Client: How does a small helical protein grip a patch where aromatic and aliphatic side chains, which favour burial, lie beside polar groups that need hydrogen-bond partners? My target is TrbB, a Vibrio thiol-disulfide isomerase involved in type-F conjugative pilin assembly.

Target sequence: MLIRTLTLLFLLSPFATVQAAPNDDYAMVFFFRSDCPYCHRFAPKLKRVTHRQQLQTYAFSLDGQAVPHYPVPIPATPAVSQMFFDNPRNITVPATFLINVNSQKFVRVSIGDVSEVQLETSIRHILSDADTLEAIR

Starting minibinder, 81 residues: DEEEEDSPETRAAKEEFLRGFLKAVGADESGELAFQMALHKYRDALSPSELELAERLFEEGKRTGRAREAYEEAKRRILSR

Co-folded model of the target and the binder:
């Protein structure tokens, strides 16, 4: 029933898919502000989901300050922010993206304080969707 | 906290970071994201002063276009132990 049982219950394959191995090709990108109550509520959900999915998270702070569970965030520069948002002066947070770390192509995962179930379902859907993964290769 | 000599694991992590540094500092607009991701990924192997040094050298290398020189200085300073 848990994610690990879902990934580990498949029959052995000669090219073993993602089972318990880390997802080194993909990561989460998380944008937040430290004075954002929704970001404070969202952060622990994101930490739990990404831990279960074995995804590293790159947490970008729009004001350079931390939130719970992300004590050493990356300051979000204009160069980075404009890669993810059309209007970097008006960014809705919290926001998450799944990025291919090699290509730097990404897909949006969530905007706002979505539920933990919705967040994990979106991530699992993206990671199992061949068309999406091909688009961010 | 303060280590006179890097462990083999720390040295390997620093080497991987520097490889990423060279690619990122020589890249176009995408290099800043790549650099920040590499810096964050390997931050436990770098001291606070090494982290600050890497940021300064990256910014200088990007600003001047002297990517190789920035890399060689970073390598010298970060792998000097």
């Amino acid at each position: 029933m848990l994610i690990r049982t879902l990934t580990l219950l498949f029959l052995l394959s000669p090219f073993a898919t993602v089972q318990a191995a880390p997802n080194d090709d993909y990561a989460m990108v998380f944008f937040f502000r430290s004075d954002c109550p929704y970001c404070h509520r969202f952060a622990p959900k994101l930490k739990r989901v990404t831990h279960r999915q074995q995804l590293q998270t790159y947490a970008f702070s729009l004001d350079g300050q931390a939130v719970p569970h992300y004590p050493v965030p990356i300051p979000a520069t204009p160069a980075v922010s404009q890669m993810f948002f059309d209007n970097p002066r008006n960014i809705t947070v919290p926001a998450t993206f799944l990025i291919n770390v090699n290509s730097q192509k990404f897909v949006r995962v969530s905007i706002g304080d979505v539920s933990e179930v919705q967040l994990e379902t979106s991530i699992r859907h993206i990671l199992s969707d061949a068309d999406t993964l091909e688009a961010i290769r | 906290d303060e280590e006179e000599e890097d462990s083999p694991e720390t040295r390997a992590a620093k080497e991987e970071f520097l490889r990423g540094f060279l690619k990122a500092v020589g890249a176009d607009e995408s290099g800043e994201l790549a650099f920040q991701m590499a810096l964050h990924k390997y931050r436990d192997a770098l001291s606070p002063s090494e982290l600050e040094l890497a940021e300064r050298l990256f910014e200088e290398g990007k600003r001047t276009g002297r990517a190789r020189e920035a890399y060689e200085e970073a390598k010298r300073r970060i792998l000097s132990r």

Consultant: The binder lays its second helix and the preceding loop across the patch. The structures and binding effects we discuss, however plausible, are computed rather than measured.

Client: In the binder, Ser30 hydrogen-bonds through its backbone to target Gln104, Glu32 hydrogen-bonds to target Thr77 and touches Val80, and His40 rests on target Tyr58 and Ile74. Does the S30R, E32R, H40I mutant bind less well than the start?

Consultant: Yes, far less well in the prediction, with no reliable bound arrangement. Reversing the charge beside target Thr77 may contribute, but the substitutions cannot be separated.

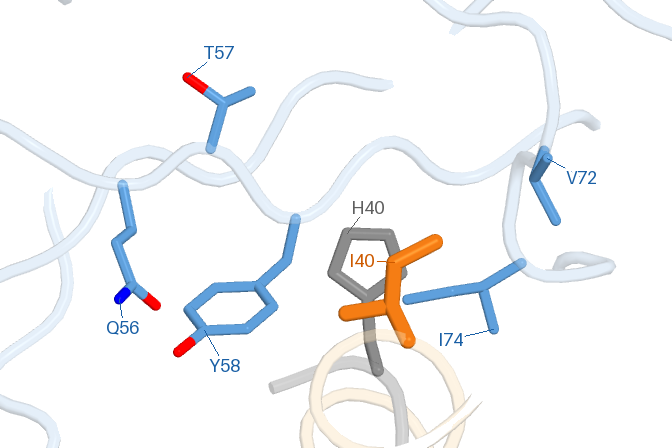
H40I beside target Tyr58, Val72 and Ile74, with the old side chain gray, the new one orange and target residues blue. Here and below, any dashes link polar atoms that lie close in one sampled model; some don't hold up in repeat predictions, and the text doesn't count them.

Client: Binder Leu33 nestles among target Phe60, Val80, Met83, Phe84 and Gln104, while Lys41 grazes target Tyr58. Briefly, what should S30Y, L33F and K41T do together?

Consultant: They are expected to diminish binding greatly, and no convincing complex emerges. A rigid ring at position 33 might crowd the pocket, though either companion could be responsible.

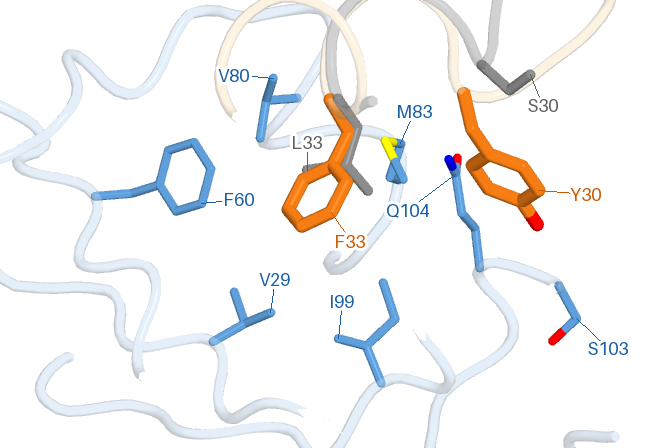
L33F and S30Y near target Phe60, Val80, Met83 and Gln104.

Client: Is complex formation favoured or disfavoured by S30G alone, at the loop residue bonded to target Gln104?

Consultant: Favoured, the prediction says. The hydrogen bond survives because it needs no side chain, and glycine may let the loop turn with less strain. This mutant becomes the parent sequence, on which we build.

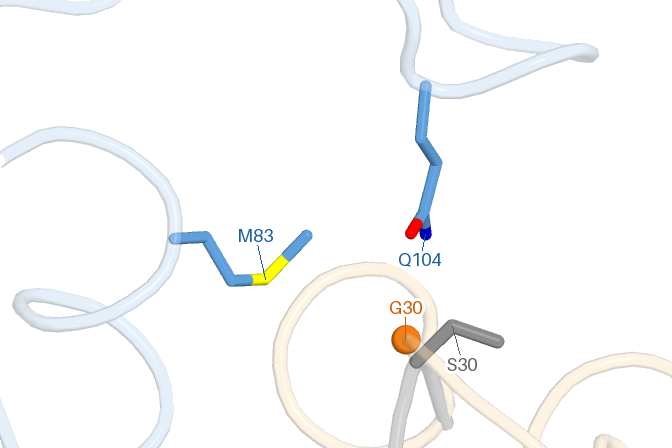
S30G beside target Met83 and Gln104.

Client: Binder Glu29 has no lasting contact, Glu32 holds target Thr77, and Gln36 leans on target Ile74. Where does E29N, E32H, Q36H land relative to the parent sequence?

Consultant: Far below it in predicted binding. His36 still meets target Ile74, but His32 trades target Thr77 and Val80 for Ala79, and Leu33 also loses target Val80. The missing hydrogen bond is a plausible cause.

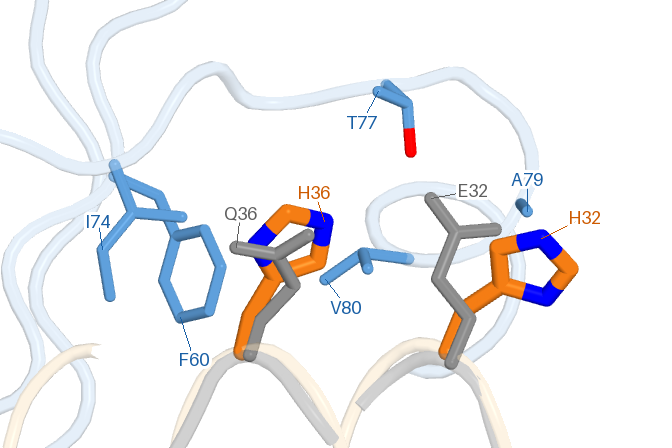
E32H and Q36H near target Ile74, Thr77, Ala79 and Val80.

Client: Binder Met37 lies against target Tyr58 and Val101. Would M37I, with E32K at the Thr77 contact, bind better or worse?

Consultant: Much worse, as modelled, with no dependable placement. Lysine reverses the charge, and isoleucine branches near the backbone and lacks methionine's reach. Either could disturb the fit.

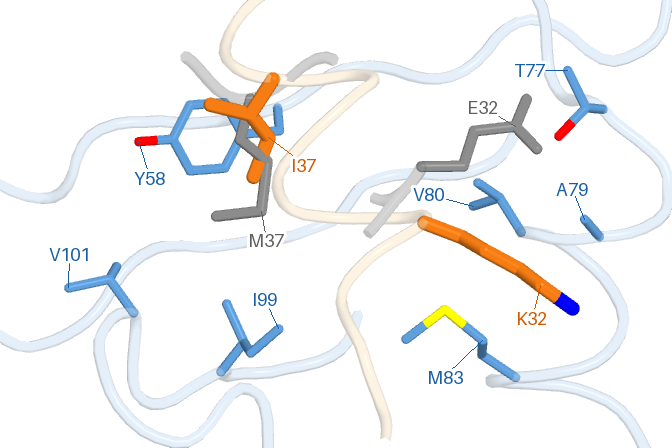
E32K and M37I near target Tyr58, Thr77, Val80 and Val101.

Client: E32Q keeps the shape of the side chain touching target Thr77 and Val80 but removes its charge. Does this mutant bind less well?

Consultant: Yes, predicted binding is weaker. Gln32 loses the hydrogen bond and only brushes target Ala79 and Val80. Binder Lys23, Leu33 and Ala34 gain contacts with target Asn102, Ile99 and Gln104 respectively, but Gly30 loses its bond and Gln36 leaves target Ile74. I infer that the carboxylate, a stronger acceptor than an amide, helps position the helix.

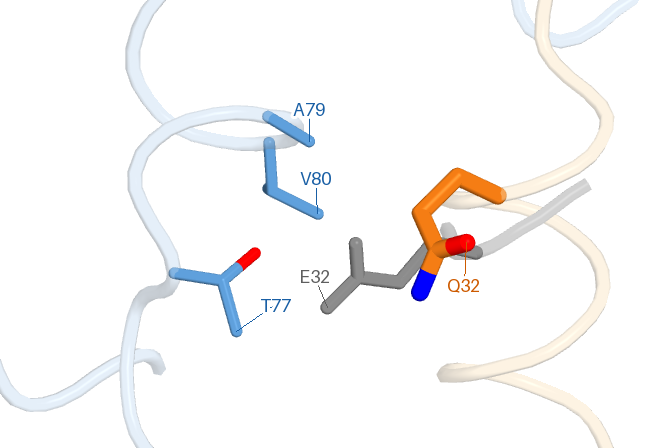
E32Q beside target Thr77, Ala79 and Val80.

Client: What is the expected effect of G30I, L33N and Q36F, at the residues meeting the target's Gln104, Phe60 pocket and Ile74 respectively?

Consultant: Binding is expected to fall sharply, and the binder finds no credible position. Asparagine probably suits the oily pocket poorly, since burying an unpaired amide is costly, and isoleucine may strain the loop.

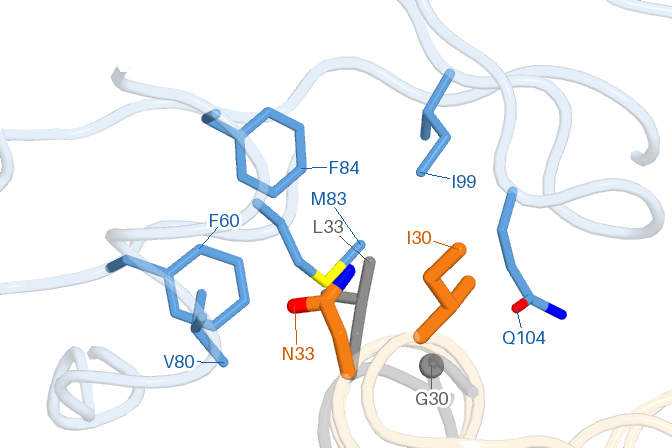
L33N and G30I near target Phe60, Met83, Phe84 and Gln104.

Client: Binder Gly26 has no regular partner, Ala34 skims target Gln104, and Gln36 touches target Ile74. Do G26K, A34R and Q36L favour complex formation or disfavour it?

Consultant: They are predicted to favour it, and all three enter the parent sequence. Arg34 hydrogen-bonds to the backbone of target Asn102 and lies along Gln104, Leu36 covers target Ile74, and Lys26 stays free. Glu32 loses target Val80, and Leu33 loses target Gln104. The new bond and a greasier partner for Ile74 could both help, but neither is isolated.

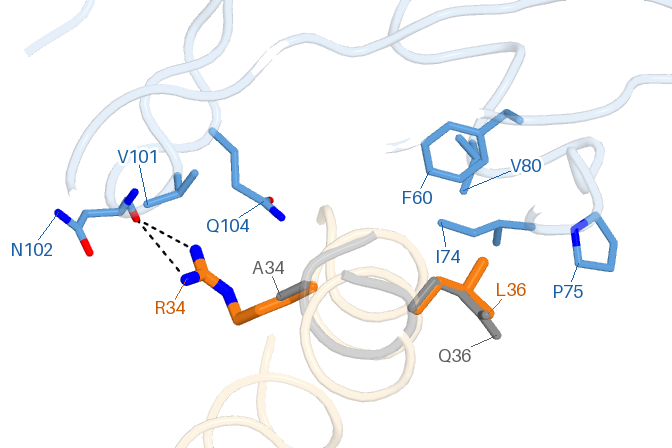
Q36L and A34R near target Ile74, Asn102 and Gln104.

Client: Leu51 and Arg68, in the binder's third and fourth helices, make no sustained target contact. Where does L51K with R68E land?

Consultant: Above the parent sequence in the prediction, so both are kept. Neither new residue engages the target, and the contacts do not explain the gain.

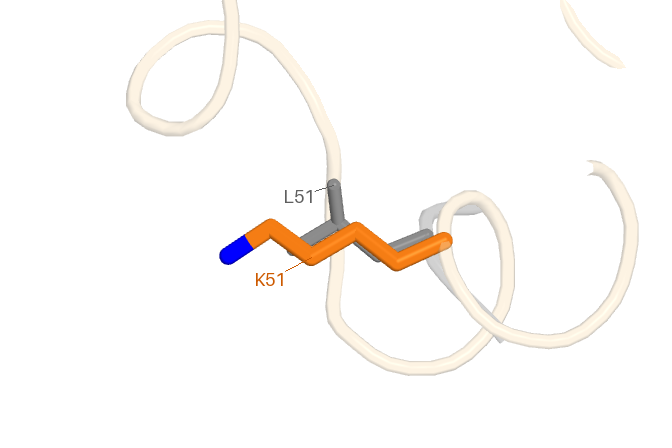
L51K, with no target residue close enough to draw.

Client: Binder Glu29 now grazes target Gln104, and Glu32 still bonds to target Thr77. Would E29R with E32L bind better or worse?

Consultant: Far worse, by prediction. Arg29 has no stable partner, and Leu32 settles on target Val80 while Leu33 loses it. Leucine's side chain cannot hydrogen-bond to threonine, which probably contributes.

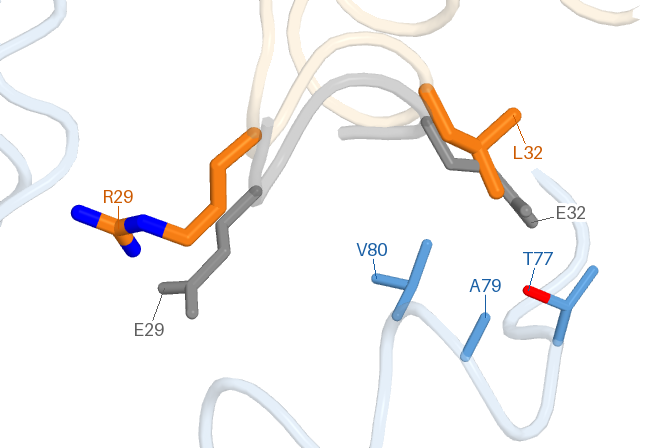
E32L and E29R with target Thr77, Ala79 and Val80.

Client: Binder Asp28 and Arg66 sit in loops and Glu52 in the third helix, none engaging the target. Does D28K, E52K, R66K bind less well?

Consultant: No, about as well in the model, so the parent sequence stays. The lysines remain unengaged, although His40 picks up target Val72. These positions seem to tolerate added positive charge.

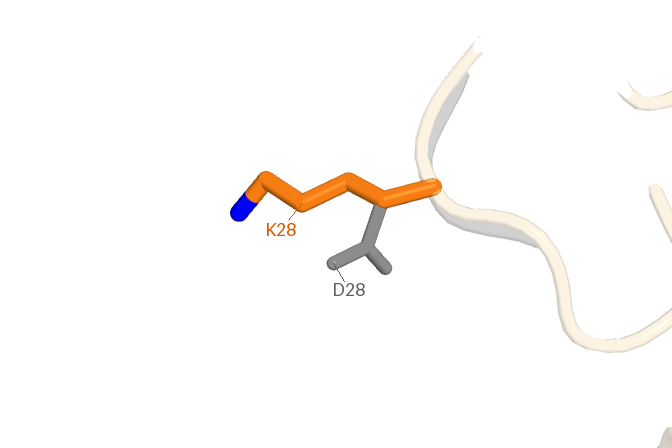
D28K, with no target residue within drawing range.

Client: What should I expect from K23Y, L33Y and M37Y? Binder Lys23 is free, Leu33 fills its pocket and again touches target Gln104, and Met37 spans target Tyr58 and Val101.

Consultant: Greatly diminished binding is expected, without a trustworthy bound structure. Bulky tyrosines at 33 and 37 may overfill the interface.

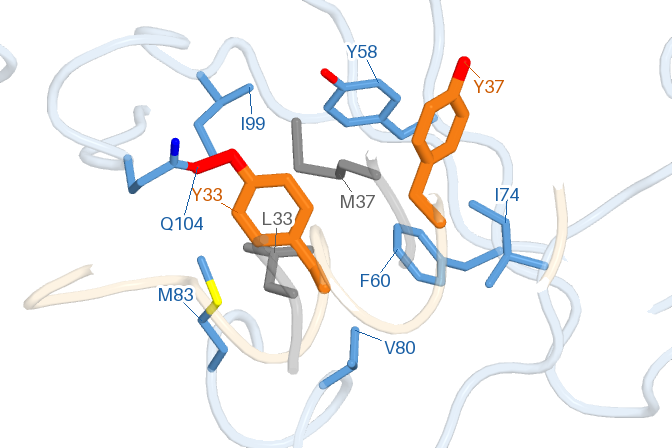
L33Y and M37Y among target Tyr58, Phe60, Val80 and Met83.

Client: Binder Arg34 bonds to target Asn102, Glu29 brushes target Gln104, and Lys23 lacks a partner. Is the complex favoured or disfavoured by K23F, E29R and R34Y?

Consultant: Strongly disfavoured, as computed. Yet Tyr34 keeps both the bond to target Asn102 and the contact with Gln104, while Phe23 stays free and Arg29 retains its glancing touch. The contacts leave this loss unexplained.

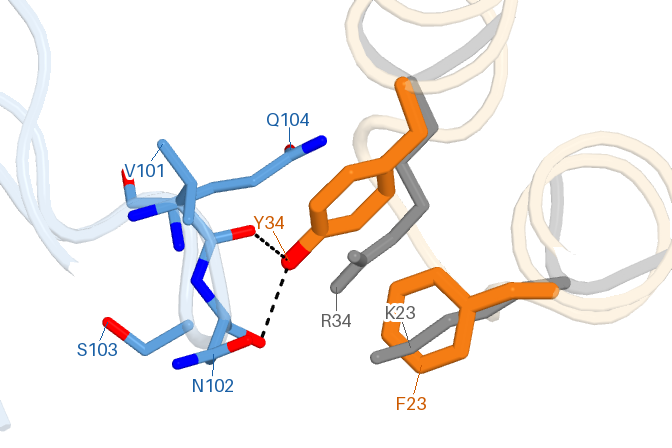
R34Y and K23F with target Val101, Asn102, Ser103 and Gln104.

Client: Where does M37Y alone land, replacing the methionine against target Tyr58 and Val101?

Consultant: Far below the parent sequence in predicted binding, with no well-defined complex. Here one substitution suffices, suggesting that a slim, flexible chain fits where a rigid ring cannot.

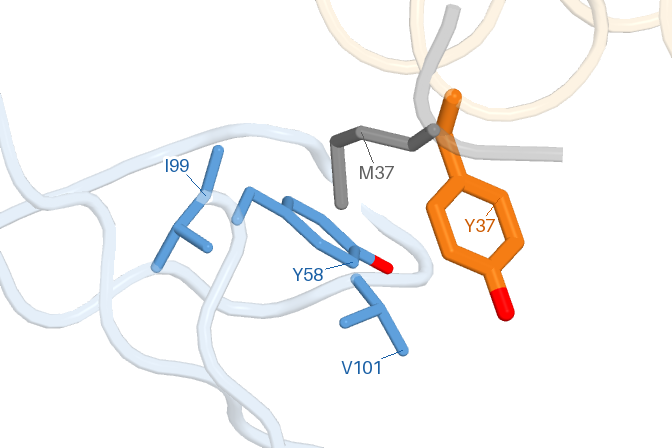
M37Y beside target Tyr58, Ile99 and Val101.

Client: Would H40S, shrinking the residue on target Tyr58 and Ile74, bind better or worse?

Consultant: Neither; predicted binding is about the same, and His40 stays. Ser40 touches both residues, and binder Arg43 gains target Val72. The ring appears dispensable.

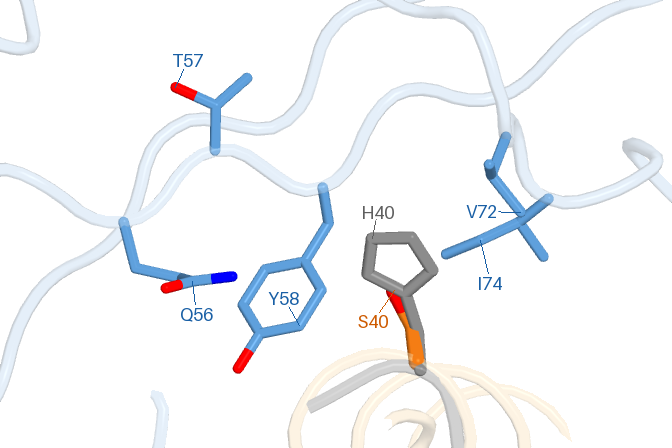
H40S beside target Tyr58, Val72 and Ile74.

Client: In the binder's loop, Asp28 is free and Glu29 just reaches target Gln104. Does D28K with E29K bind less well?

Consultant: No, about equally well by prediction, and neither is adopted. Their contacts are unchanged, so charge probably matters little at these peripheral positions.

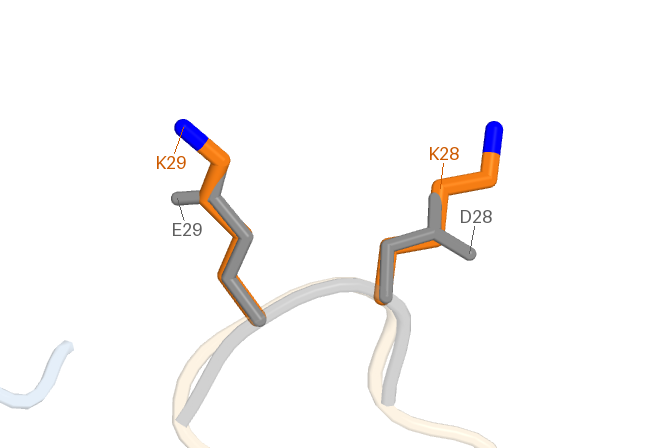
E29K and D28K, with no target residue near enough to show.

Client: What is the expected effect of K23Q, E29H and M37S? Of the old residues, only Met37 has substantial contacts, with target Tyr58 and Val101.

Consultant: A large loss of binding is expected, and the binder's placement becomes uncertain. Serine is probably too short and polar to replace methionine, though its effect is not isolated.

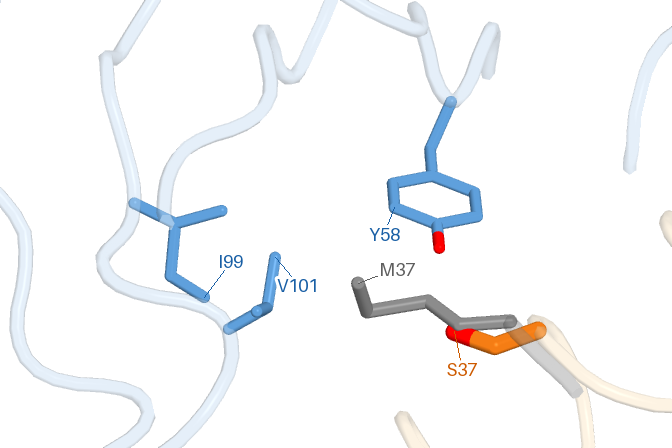
M37S beside target Tyr58, Ile99 and Val101.

Client: Is complex formation favoured by L33M, in the target's Phe60 pocket, together with H40F, over its Tyr58 and Ile74?

Consultant: It is predicted to be essentially unaffected, so the parent sequence stands. Met33 keeps leucine's partners, Phe40 adds target Val72, and Met37 gains target Ile99, but Gly30 loses its hydrogen bond. Flexible methionine seems to fit the pocket, and the extra packing may offset the lost bond.

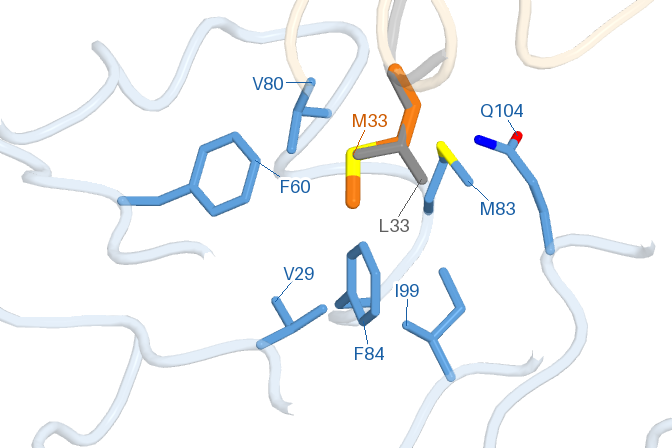
L33M among target Phe60, Val80, Met83, Phe84 and Gln104.

Client: Where does K23Y with M37V land, changing the free lysine and the methionine that bridges target Tyr58 and Val101?

Consultant: Far below the parent sequence, as modelled. Tyr23 stays free, and Val37 reaches target Tyr58 but not Val101. Gly30 loses its bond, His40 exchanges target Tyr58 for Val72, and Glu32 gains target Ala79 and Val80. Valine may be too short, letting the helix shift, although Tyr23 could share the blame.

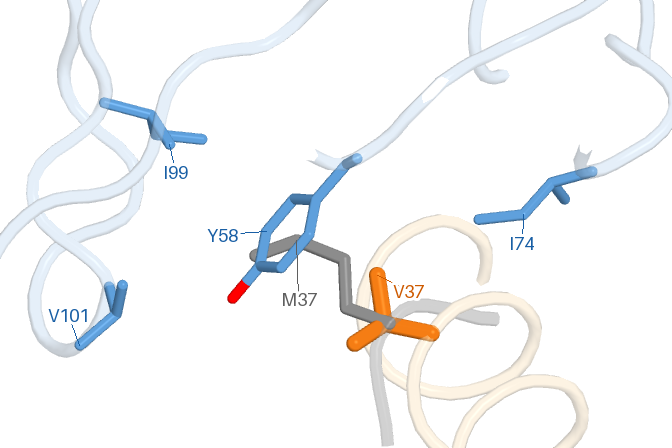
M37V near target Tyr58, Ile74, Ile99 and Val101.

Client: Which design is best overall?

Consultant: The one carrying G26K, S30G, A34R, Q36L, L51K and R68E. It is predicted to bind far better than the start, with a confidently modelled interface.

Its sequence is: DEEEEDSPETRAAKEEFLRGFLKAVKADEGGELRFLMALHKYRDALSPSEKELAERLFEEGKRTGRAEEAYEEAKRRILSR

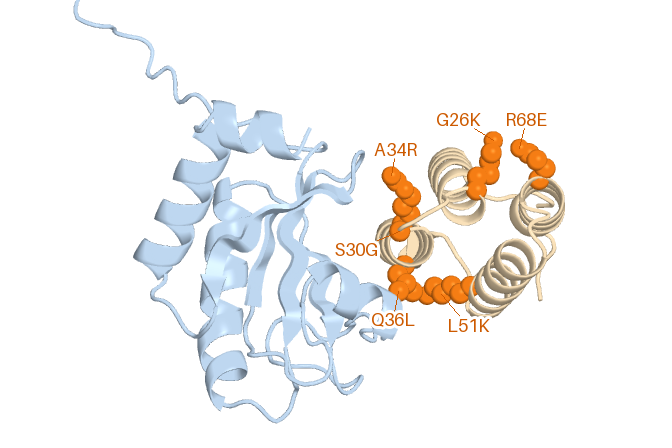
The final complex, with the target pale blue, the binder pale orange and side chains that differ from the start as orange spheres.

Client: What does this target want from a binder?

Consultant: The predictions favour a nonpolar helix face with hydrogen bonds at its edges. Binder position 33 suits leucine, or apparently methionine, among target Phe60, Val80, Met83 and Phe84. Position 37 favours long, flexible methionine across target Tyr58 and Val101, and position 32 favours glutamate bonded to target Thr77. Glycine is preferred at 30, where the backbone meets target Gln104.

Arginine at 34, reaching the backbone of target Asn102, and leucine at 36, on target Ile74, are favoured as part of a group with Lys26. Lys51 and Glu68 help as a pair for no evident reason, and position 40 accepts histidine, serine or, alongside Met33, phenylalanine.

The predictions argue against removing the carboxylate at 32 or putting tyrosine at 37. Less directly, because the evidence comes from combined substitutions, they also discourage aromatic or polar residues at 33, short or branched ones at 37, and bulky ones at 30.